# A nanobody against a cyanobacterial addiction module antidote protein

The surface covered by this nanobody was largely helical, with exposed hydrophobic and aromatic side chains bordered by acidic and polar ones. It belonged to an addiction module antidote protein from Cyanophyceae, or possibly one domain of that protein.

Target sequence: MSKKLRNHDEVVFEQLLNPEMAKAYLDVALEEYEQDGDLGFFLEALRNVVEARSGMTSLAEKTGLNRQNLYRVLSPEGNPELRTISLILHHLGYRLSVQPIQS

Starting nanobody: QVQLVESGGGLVQAGASLRLSCAASGSFSDIKLIIVGWYRQAPGKQRELVAAIIYRSDKTNYADSVKGRFTISRDRAKNMVYLQMNSLKPEDTAVYYCNFLSSHKYGAGVSWGQGTQVTVSS

Predicted starting complex, target first:
């Protein structure tokens, strides 16, 4: 008996529960942003990881950030401050770092 | 529009090796962020993830039951993803599938294909 089609979010969600996969997922999304400047794509990827791991309500509670504002800044049209990105990443167990550009 | 086709299964003795292949009909490089996974389903059981790879970073993840025995890899030039299965055990008997896990905005198949049967006799 074959399973029915699952929507894209369900498949992505299952992988993002794994912390190493979530980190690699964000790394690829950030690399794509560095190549083409598509901030909206990266913000959606970040939101997907938050939703898979803890949810937006938990993020707002633990960081003290406004929940409605978090949805807005992590939308494809968002433009969050660096401080906001740093707080979200720390909530997920990550931190910003600088890597040399390698050819 | 990318379709994935599994191959390489067969009937083997315990302890043998097999290499499964996952071929794409389109290009993985046209998909901005892609994770490819190998799954398996034994009769009467739920489909389970066996191994996954983030295509552009080659970061991998394995189920505990196959760690150290199976290796997922990819060849970006050929648009192929592989599962090298060593030290096969009867409990590895299942239909094996590959599928996409992530493709924001650009579409990906989340439908399952026919898979490739792996049968390991004791």
């Amino acid at each position: 008996m074959s399973k029915k089609l699952r929507n894209h979010d369900e498949v992505v969600f299952e992988q993002l529960l794994n912390p190493e996969m979530a980190k690699a997922y964000l790394d690829v999304a950030l690399e794509e942003y560095e190549q083409d400047g598509d901030l909206g794509f990266f913000l959606e990827a970040l939101r997907n990881v938050v939703e898979a791991r803890s949810g937006m309500t938990s993020l707002a509670e633990k960081t003290g950030l406004n929940r409605q504002n978090l949805y807005r800044v992590l939308s494809p049209e968002g433009n969050p401050e660096l401080r906001t990105i740093s707080l979200i990443l720390h909530h997920l167990g990550y931190r910003l770092s600088v890597q040399p550009i390698q050819s | 529009q990318v379709q994935l086709v599994e191959s390489g299964g067969g009937l083997v003795q315990a302890g043998a090796s097999l290499r499964l292949s996952c071929a794409a009909s389109g290009s993985f490089s046209d998909i901005k962020l892609i994770i490819v996974g190998w799954y398996r389903q034994a009769p009467g059981k739920q489909r389970e993830l066996v191994a996954a790879i983030i295509y552009r970073s080659d970061k991998t993840n394995y189920a505990d039951s196959v760690k150290g025995r199976f290796t997922i890899s990819r060849d970006r030039a050929k648009n192929m993803v592989y599962l090298q299965m060593n030290s096969l055990k009867p409990e590895d008997t299942a239909v094996y599938y590959c599928n996409f896990l992530s493709s924001h905005k650009y579409g990906a198949g989340v439908s399952w294909g026919q898979g490739t049967q792996v049968t390991v006799s004791s």

At the start, CDR1 and CDR2 lay against target M21, A24, Y25, V28 and F41, with salt bridges to target E32, D36 and D38. CDR3 reached from target H8, V11 and V12 across to N48. Residues are numbered sequentially along each chain, not by an antibody scheme.

All structures were computed, and every change in binding is a model's assessment of the interface, not a measurement. Each step mutated the best design so far and was compared with it.

## Around the edges of the patch

Step 1 combined S57W in CDR2 with S102I in CDR3, and the predicted effect on binding was detrimental. Binder S57 had only grazed target A24 and V28, while binder S102 rested on target V12. The variant could not be placed reliably, so crowding by the larger side chains was only a possible explanation. Both mutations were dropped.

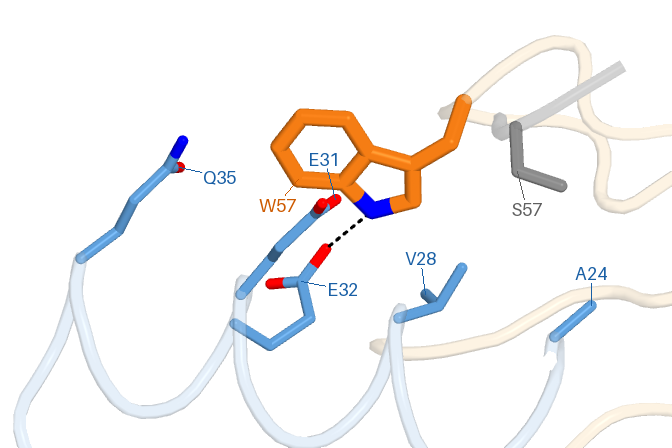
S57W near target A24, V28 and E32, with the old side chain in gray, the new one in orange and target residues in blue. Here and below, any dashes link polar atoms that lie close in one sampled model; some don't hold up in repeat predictions, and the text doesn't count them.

Step 2 paired I35H in CDR1 with L101D in CDR3, which was predicted to reduce affinity. Binder I35 had lain against target Y25, and binder L101 against target V11 and Q15. No dependable pose emerged. Putting polar or charged groups into hydrophobic contacts can be costly, but neither mutation could be blamed individually, and neither was kept.

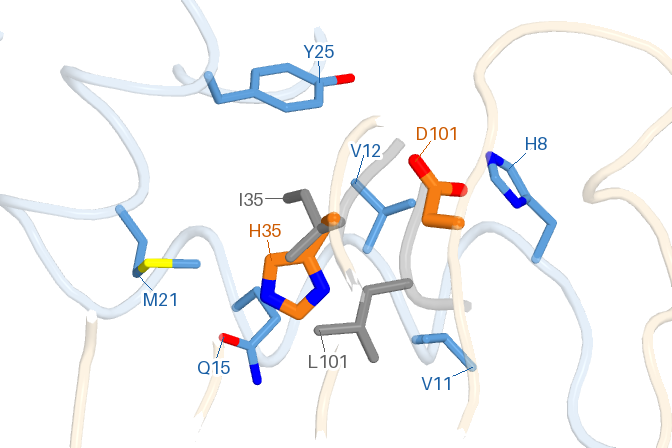
L101D and I35H near target V11, Q15 and Y25, with the variant laid onto the earlier design's pose.

Step 3 set A52K and S57G against the starting design, and the predicted advantage went to the starting design by a wide margin. Both CDR2 residues had made only marginal contact, A52 with target Q15 and M21, and S57 with target A24 and V28. The pose was again uncertain. A long lysine may have lacked room, or glycine may have loosened the loop.

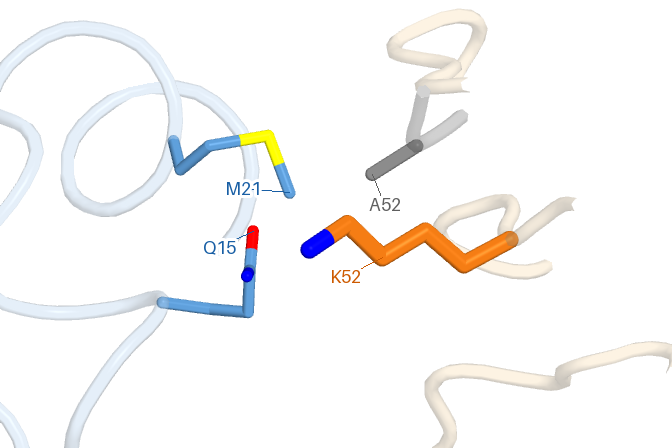
A52K beside target Q15 and M21.

Step 4 tried V110Q in CDR3, and the model judged it beneficial. The valine had brushed target L5, and the glutamine made no consistent contact at this stage. The pose shifted, bringing binder I35 against target Q15 while separating binder L101 from that residue and binder H104 from target F41. Local contacts did not explain the gain, which may have come from the repositioning. V110Q was carried forward.

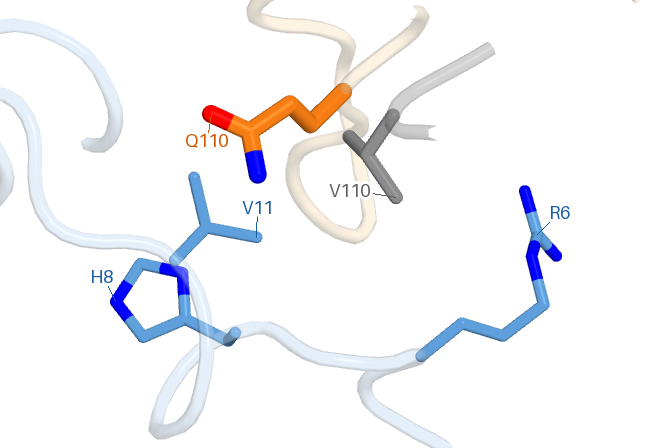
V110Q with target R6, H8 and V11.

## The helical face around Y25 and F41

Step 5 introduced I54F in CDR2, a change computed to lower affinity. The phenylalanine kept the isoleucine's contacts with target M21, A24 and Y25 and added V28. However, the pose moved: binder K59 exchanged its salt bridge with target E20 for one with E31, and binder N61 lost its hydrogen bond to target N18. The ring seemed to gain surface at its neighbours' expense, and I54 stayed.

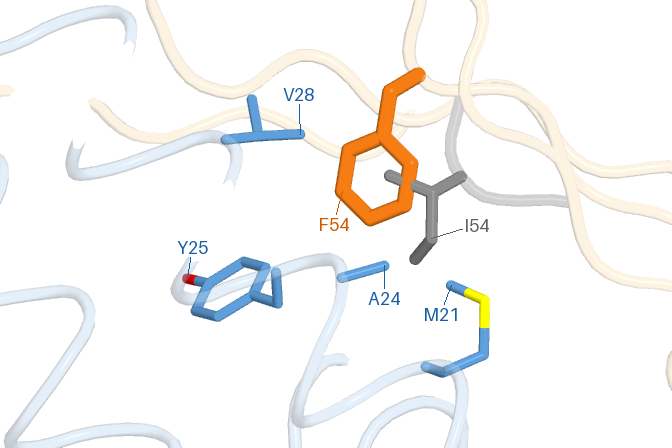
I54F against target M21, A24, Y25 and V28.

Step 6 compared L33I plus S103Q with the best design so far, and the prediction favored the variant. In CDR1, I33 retained the leucine's contacts with target Y25, V28 and F41 and added A29. In CDR3, Q103 preserved the serine's hydrogen bond to target Y25, formed another to the backbone of F41, and packed against F41 and A45. Glutamine's longer reach plausibly suited a site offering both polar partners and hydrophobic surface. Both mutations were kept, with their separate contributions unknown.

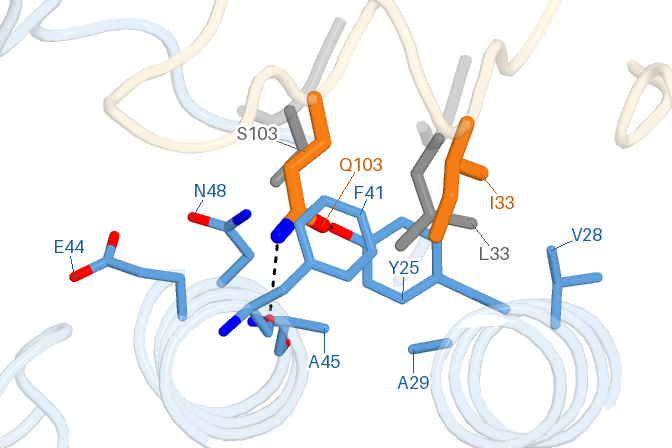
S103Q and L33I among target Y25, V28, A29, F41 and A45.

## The acidic borders

Step 7 made R56Q in CDR2 and A108T in CDR3, with a favorable predicted result. Position 56 gave up a salt bridge to target E32 and most of its contact with V28. Position 108 left target V11 and F13 to hydrogen-bond with E44 and N48, which threonine's hydroxyl allows and alanine's methyl does not. Elsewhere, binder Y39 and N99 engaged target Q15, and binder L49 met target E14. The pair was carried forward, though neither mutation could be credited alone.

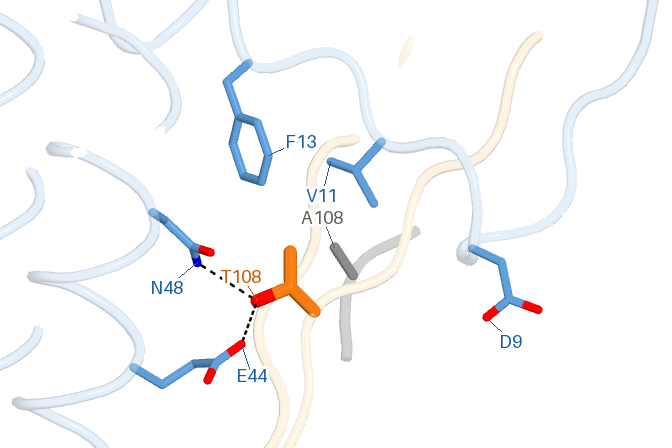
A108T with target V11, F13, E44 and N48.

Step 8 tested K59L in CDR2, which was expected to weaken binding. Leucine covered the same target residues as lysine, E20, M21 and A24, but could not form the salt bridge to E20. That loss was the likely cost, since lysine supplies both a nonpolar stem for packing and a charged tip. K59 was retained.

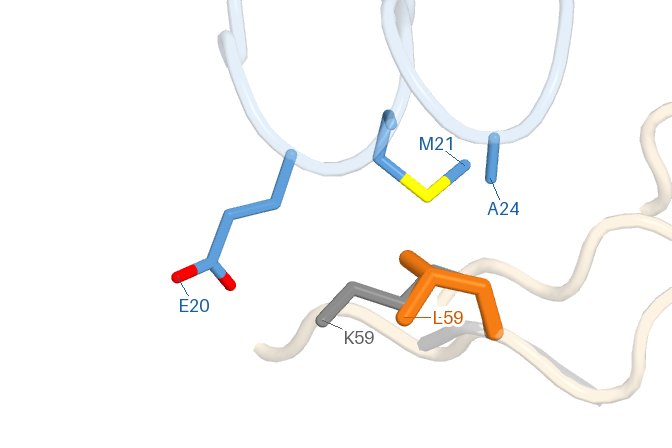
K59L beside target E20, M21 and A24.

Step 9 weighed T108S against the best design so far and gave a predicted tie. Serine lay against target F13 and lost the threonine's hydrogen bonds to target E44 and N48. The contacts that binder Y39, L49 and N99 had gained in step 7 also disappeared. These interactions therefore seemed less important than they had looked, although T108 remained in the design.

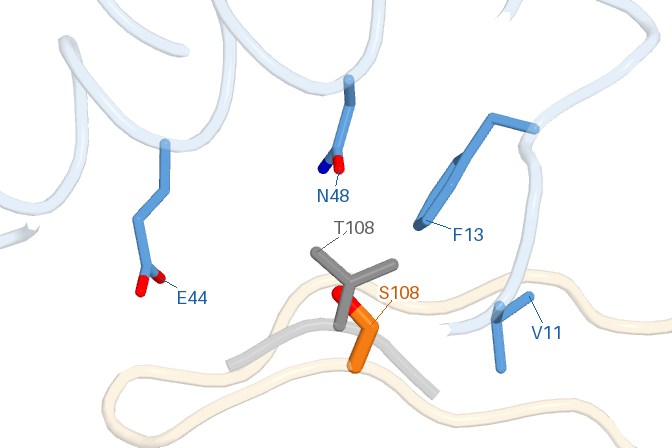
T108S with target F13, E44 and N48.

## The region between Q15 and Y25, and the surrounding loops

Step 10 combined I35V with I54L, and the computed verdict was strongly detrimental. Binder I35 had contacted target Q15, L16 and Y25, with a backbone hydrogen bond to Q15. Valine lost that bond and touched only Q15 and M21. Binder L54 also let go of target Y25, and binder I33 lost target Y25, V28 and A29. Although binder I34 picked up Y25, the hydrophobic centre appeared to have loosened, and the pair was discarded.

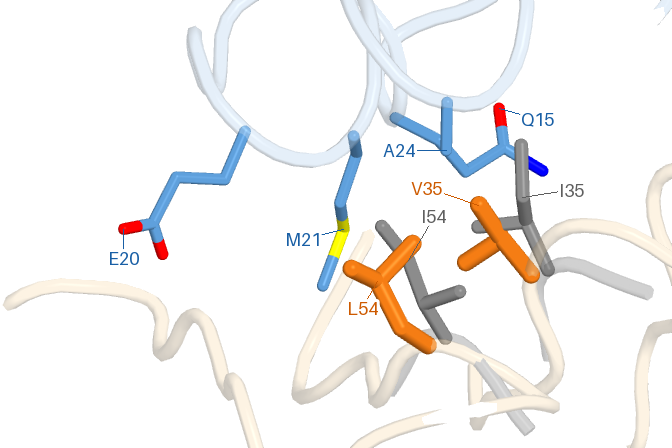
I54L and I35V near target Q15, M21 and A24, with the old binder laid onto the new pose.

Step 11 paired I35V with Y55N in CDR2 and was predicted to reduce affinity sharply. The pose shifted, leaving binder V35 scarcely in reach of target Q15. Binder I34 replaced I33 against target Y25 and V28, and binder K32 lost target F41. Position 55 had no stable target contact before or after, so any role for the tyrosine was probably indirect, perhaps in supporting the loops. Neither mutation was kept.

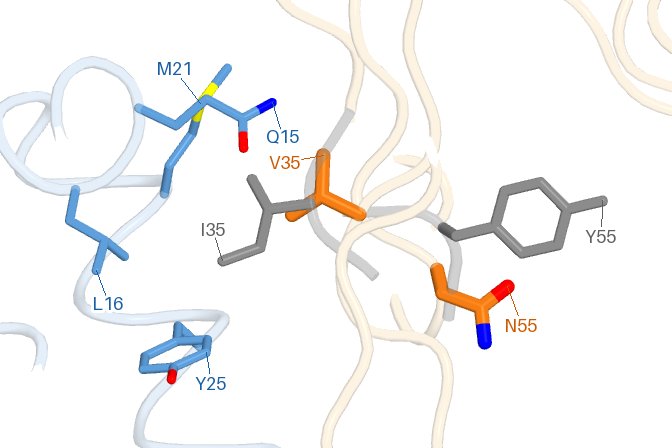
I35V, made together with Y55N, near target Q15, L16, M21 and Y25.

Step 12 put I35V together with K59L, and the variant drew level with the best design so far in predicted binding. This time binder V35 kept the backbone hydrogen bond to target Q15 and its packing on Q15 and Y25, losing only L16. Binder L59 again lacked the bridge to target E20, while binder L101 gained target Q15. The contacts did not clearly explain why the penalty from step 8 was absent. The pair was not adopted.

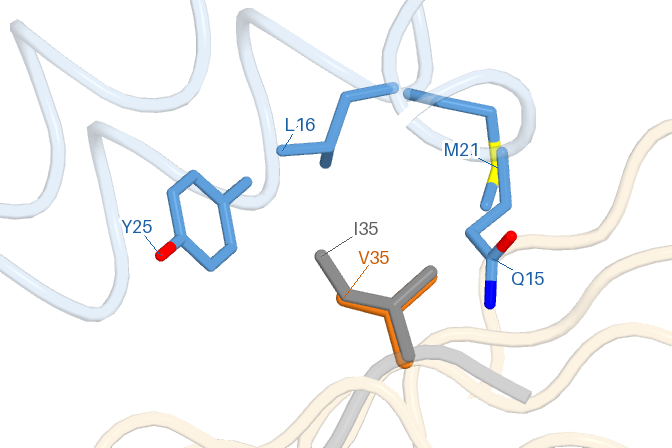
I35V with target Q15, L16, M21 and Y25.

Step 13 joined D30E in CDR1 to K59L, and the model found the pair unfavorable. Neither acid at position 30 held a contact with the target. Binder L59 kept its packing but lost the salt bridge to target E20, and contacts from binder Y39, L49 and N99 to target E14 and Q15 fell away. The result resembled K59L alone, and both mutations were dropped.

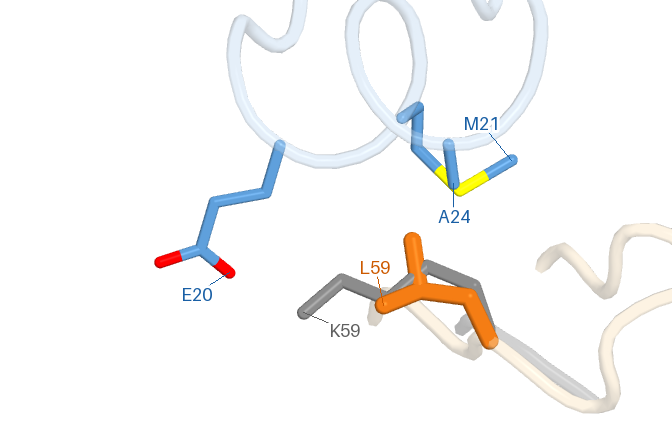
K59L near target E20, M21 and A24.

Step 14 made K105R in CDR3, which was neutral for predicted affinity. The lysine had skimmed target D38 and F41, and the arginine skimmed only D38, with no salt bridge. Binder Y39 gained target V11 as binder W112 lost target V12. Exchanging one positive side chain for another seemed to matter little at this peripheral site, and K105 stayed.

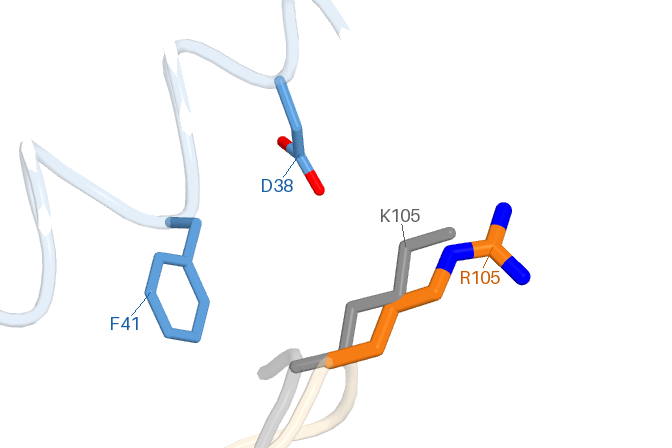
K105R near target D38 and F41.

Step 15 compared K59L plus G109S with the best design so far, which kept the predicted advantage. Position 109 in CDR3 had no lasting target contact as glycine or serine. The evident change was once more the missing salt bridge from binder position 59 to target E20, though an effect of serine on the loop could not be excluded.

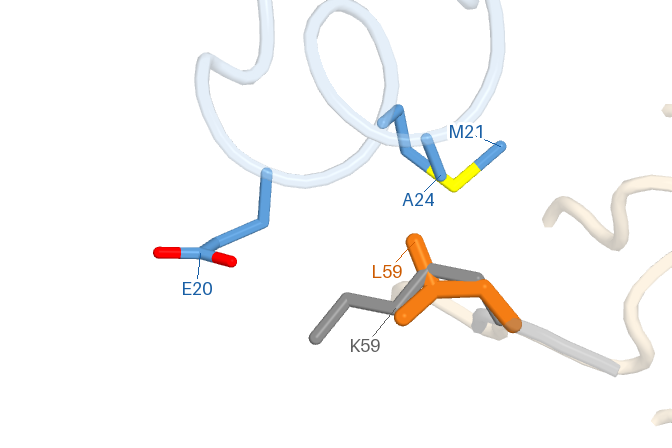
K59L alongside target E20, M21 and A24.

Step 16 combined I35V with S102A, and the computed effect was negligible. Binder V35 reproduced the isoleucine's contacts with target Q15, L16 and Y25, including the backbone hydrogen bond. Position 102 stayed clear of the target, and binder L101 gained target Q15. Valine thus appeared adequate when the pose held, suggesting that the large losses in steps 10 and 11 depended on its partner mutations. The design was left unchanged.

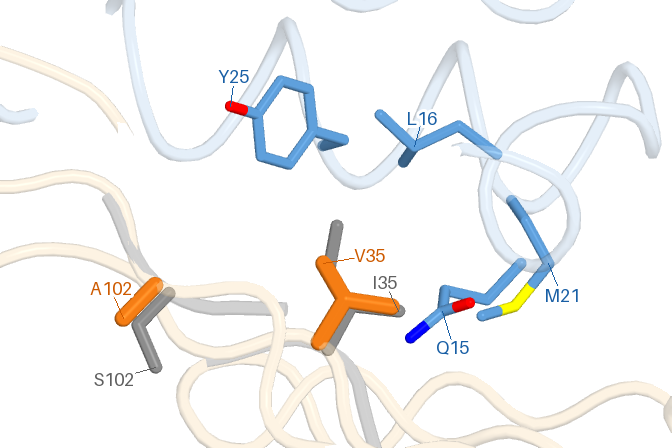
I35V, made together with S102A, against target Q15, L16 and Y25.

Step 17 introduced I35L and G37D in CDR1, a combination predicted to lower affinity. Binder L35 still reached target L16 and Y25 but lost both its packing and its backbone hydrogen bond with Q15. Binder D37 only grazed Q15, as glycine had, and binder Y39 lost target E14 and Q15. Leucine branches farther from the backbone than isoleucine or valine and may have fitted less well, although the added charge could also have contributed. Both were set aside.

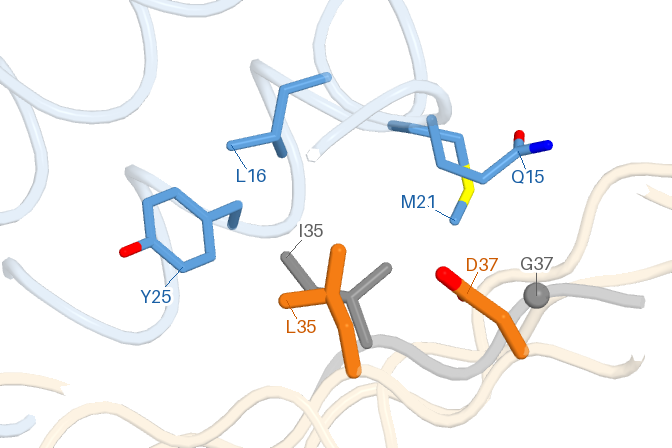
I35L and G37D near target Q15, L16 and Y25.

## CDR3 beside E44

Step 18 tried G107I, and the predicted advantage lay with the best design so far. Binder G107 had been in light contact with target E44, whereas isoleucine found no steady partner. The pose shifted, parting binder Y39 from target E14 and Q15, and binder Q110 from target V11. The loop may have needed glycine's small size or backbone freedom, and G107 was kept.

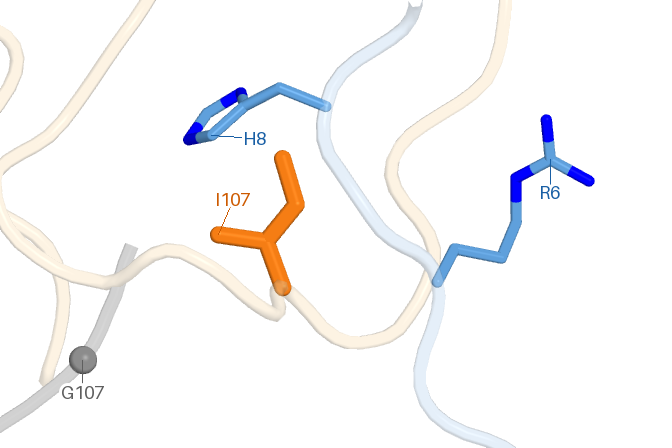
G107I with target R6 and H8, showing the old binder laid onto the new pose.

Step 19 paired I35L with G107F, and the modelled verdict was detrimental. Binder L35 again lost target Q15, while the ring of binder F107 made no more than glancing contact with target E44. Binder L101 lost target L16, and a new salt bridge between binder K32 and target D36 evidently did not compensate. Either mutation could have caused the decline, and neither was adopted.

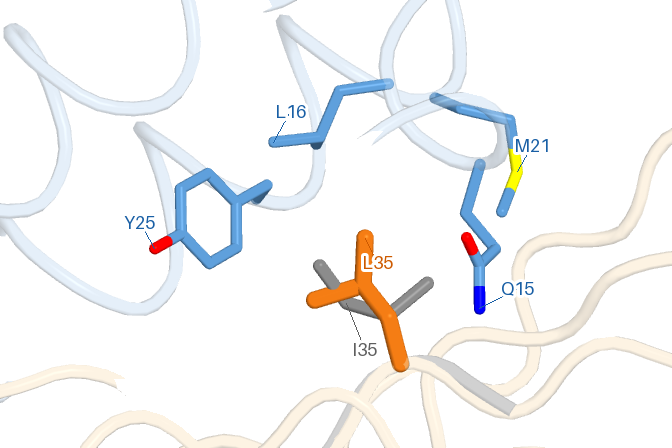
I35L with target Q15, L16, M21 and Y25.

## The interface as a whole

The best design overall came from step 7 and carried L33I, R56Q, S103Q, A108T and V110Q. It was predicted to bind far better than the starting nanobody, with a confidently modelled interface.

Final nanobody: QVQLVESGGGLVQAGASLRLSCAASGSFSDIKIIIVGWYRQAPGKQRELVAAIIYQSDKTNYADSVKGRFTISRDRAKNMVYLQMNSLKPEDTAVYYCNFLSQHKYGTGQSWGQGTQVTVSS

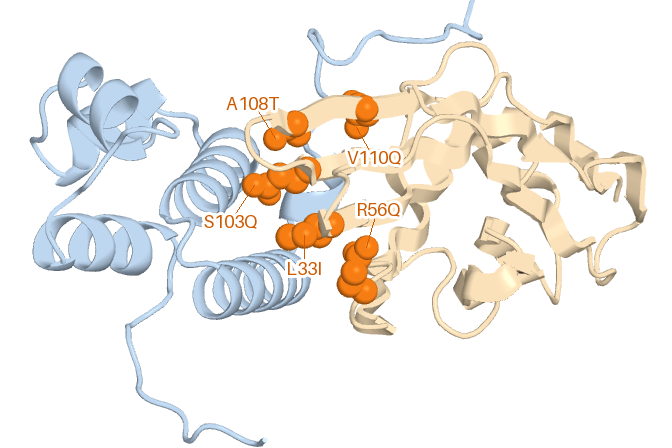
The final complex, with the target in pale blue, the binder in pale orange and side chains that differ from the start as orange spheres.

The predictions favored medium-sized, branched hydrophobic side chains over the target's helical face. Binder I33 covered target Y25, V28, A29 and F41, binder I54 covered M21, A24 and Y25, and binder I35 spanned Q15, L16 and Y25. Isoleucine or valine suited position 35, provided its backbone hydrogen bond to target Q15 survived.

Around that centre, they favored long polar side chains that could also pack. Binder K59 paired with target E20, binder Q103 hydrogen-bonded to target Y25 and the F41 backbone, and binder Q110 ultimately lay on target V11 and V12, bonding to the V12 backbone. Position 108 accepted threonine or serine, position 105 accepted lysine or arginine, and the salt bridge to target E32 appeared dispensable.

The predictions argued against phenylalanine at binder position 54, bulky replacements for G107 and, in most backgrounds, leucine in place of K59. Leucine or histidine at 35, aspartate at 101 and changes at 52, 55 or 57 appeared only in unfavorable pairs, so they warranted caution without being individually ruled out.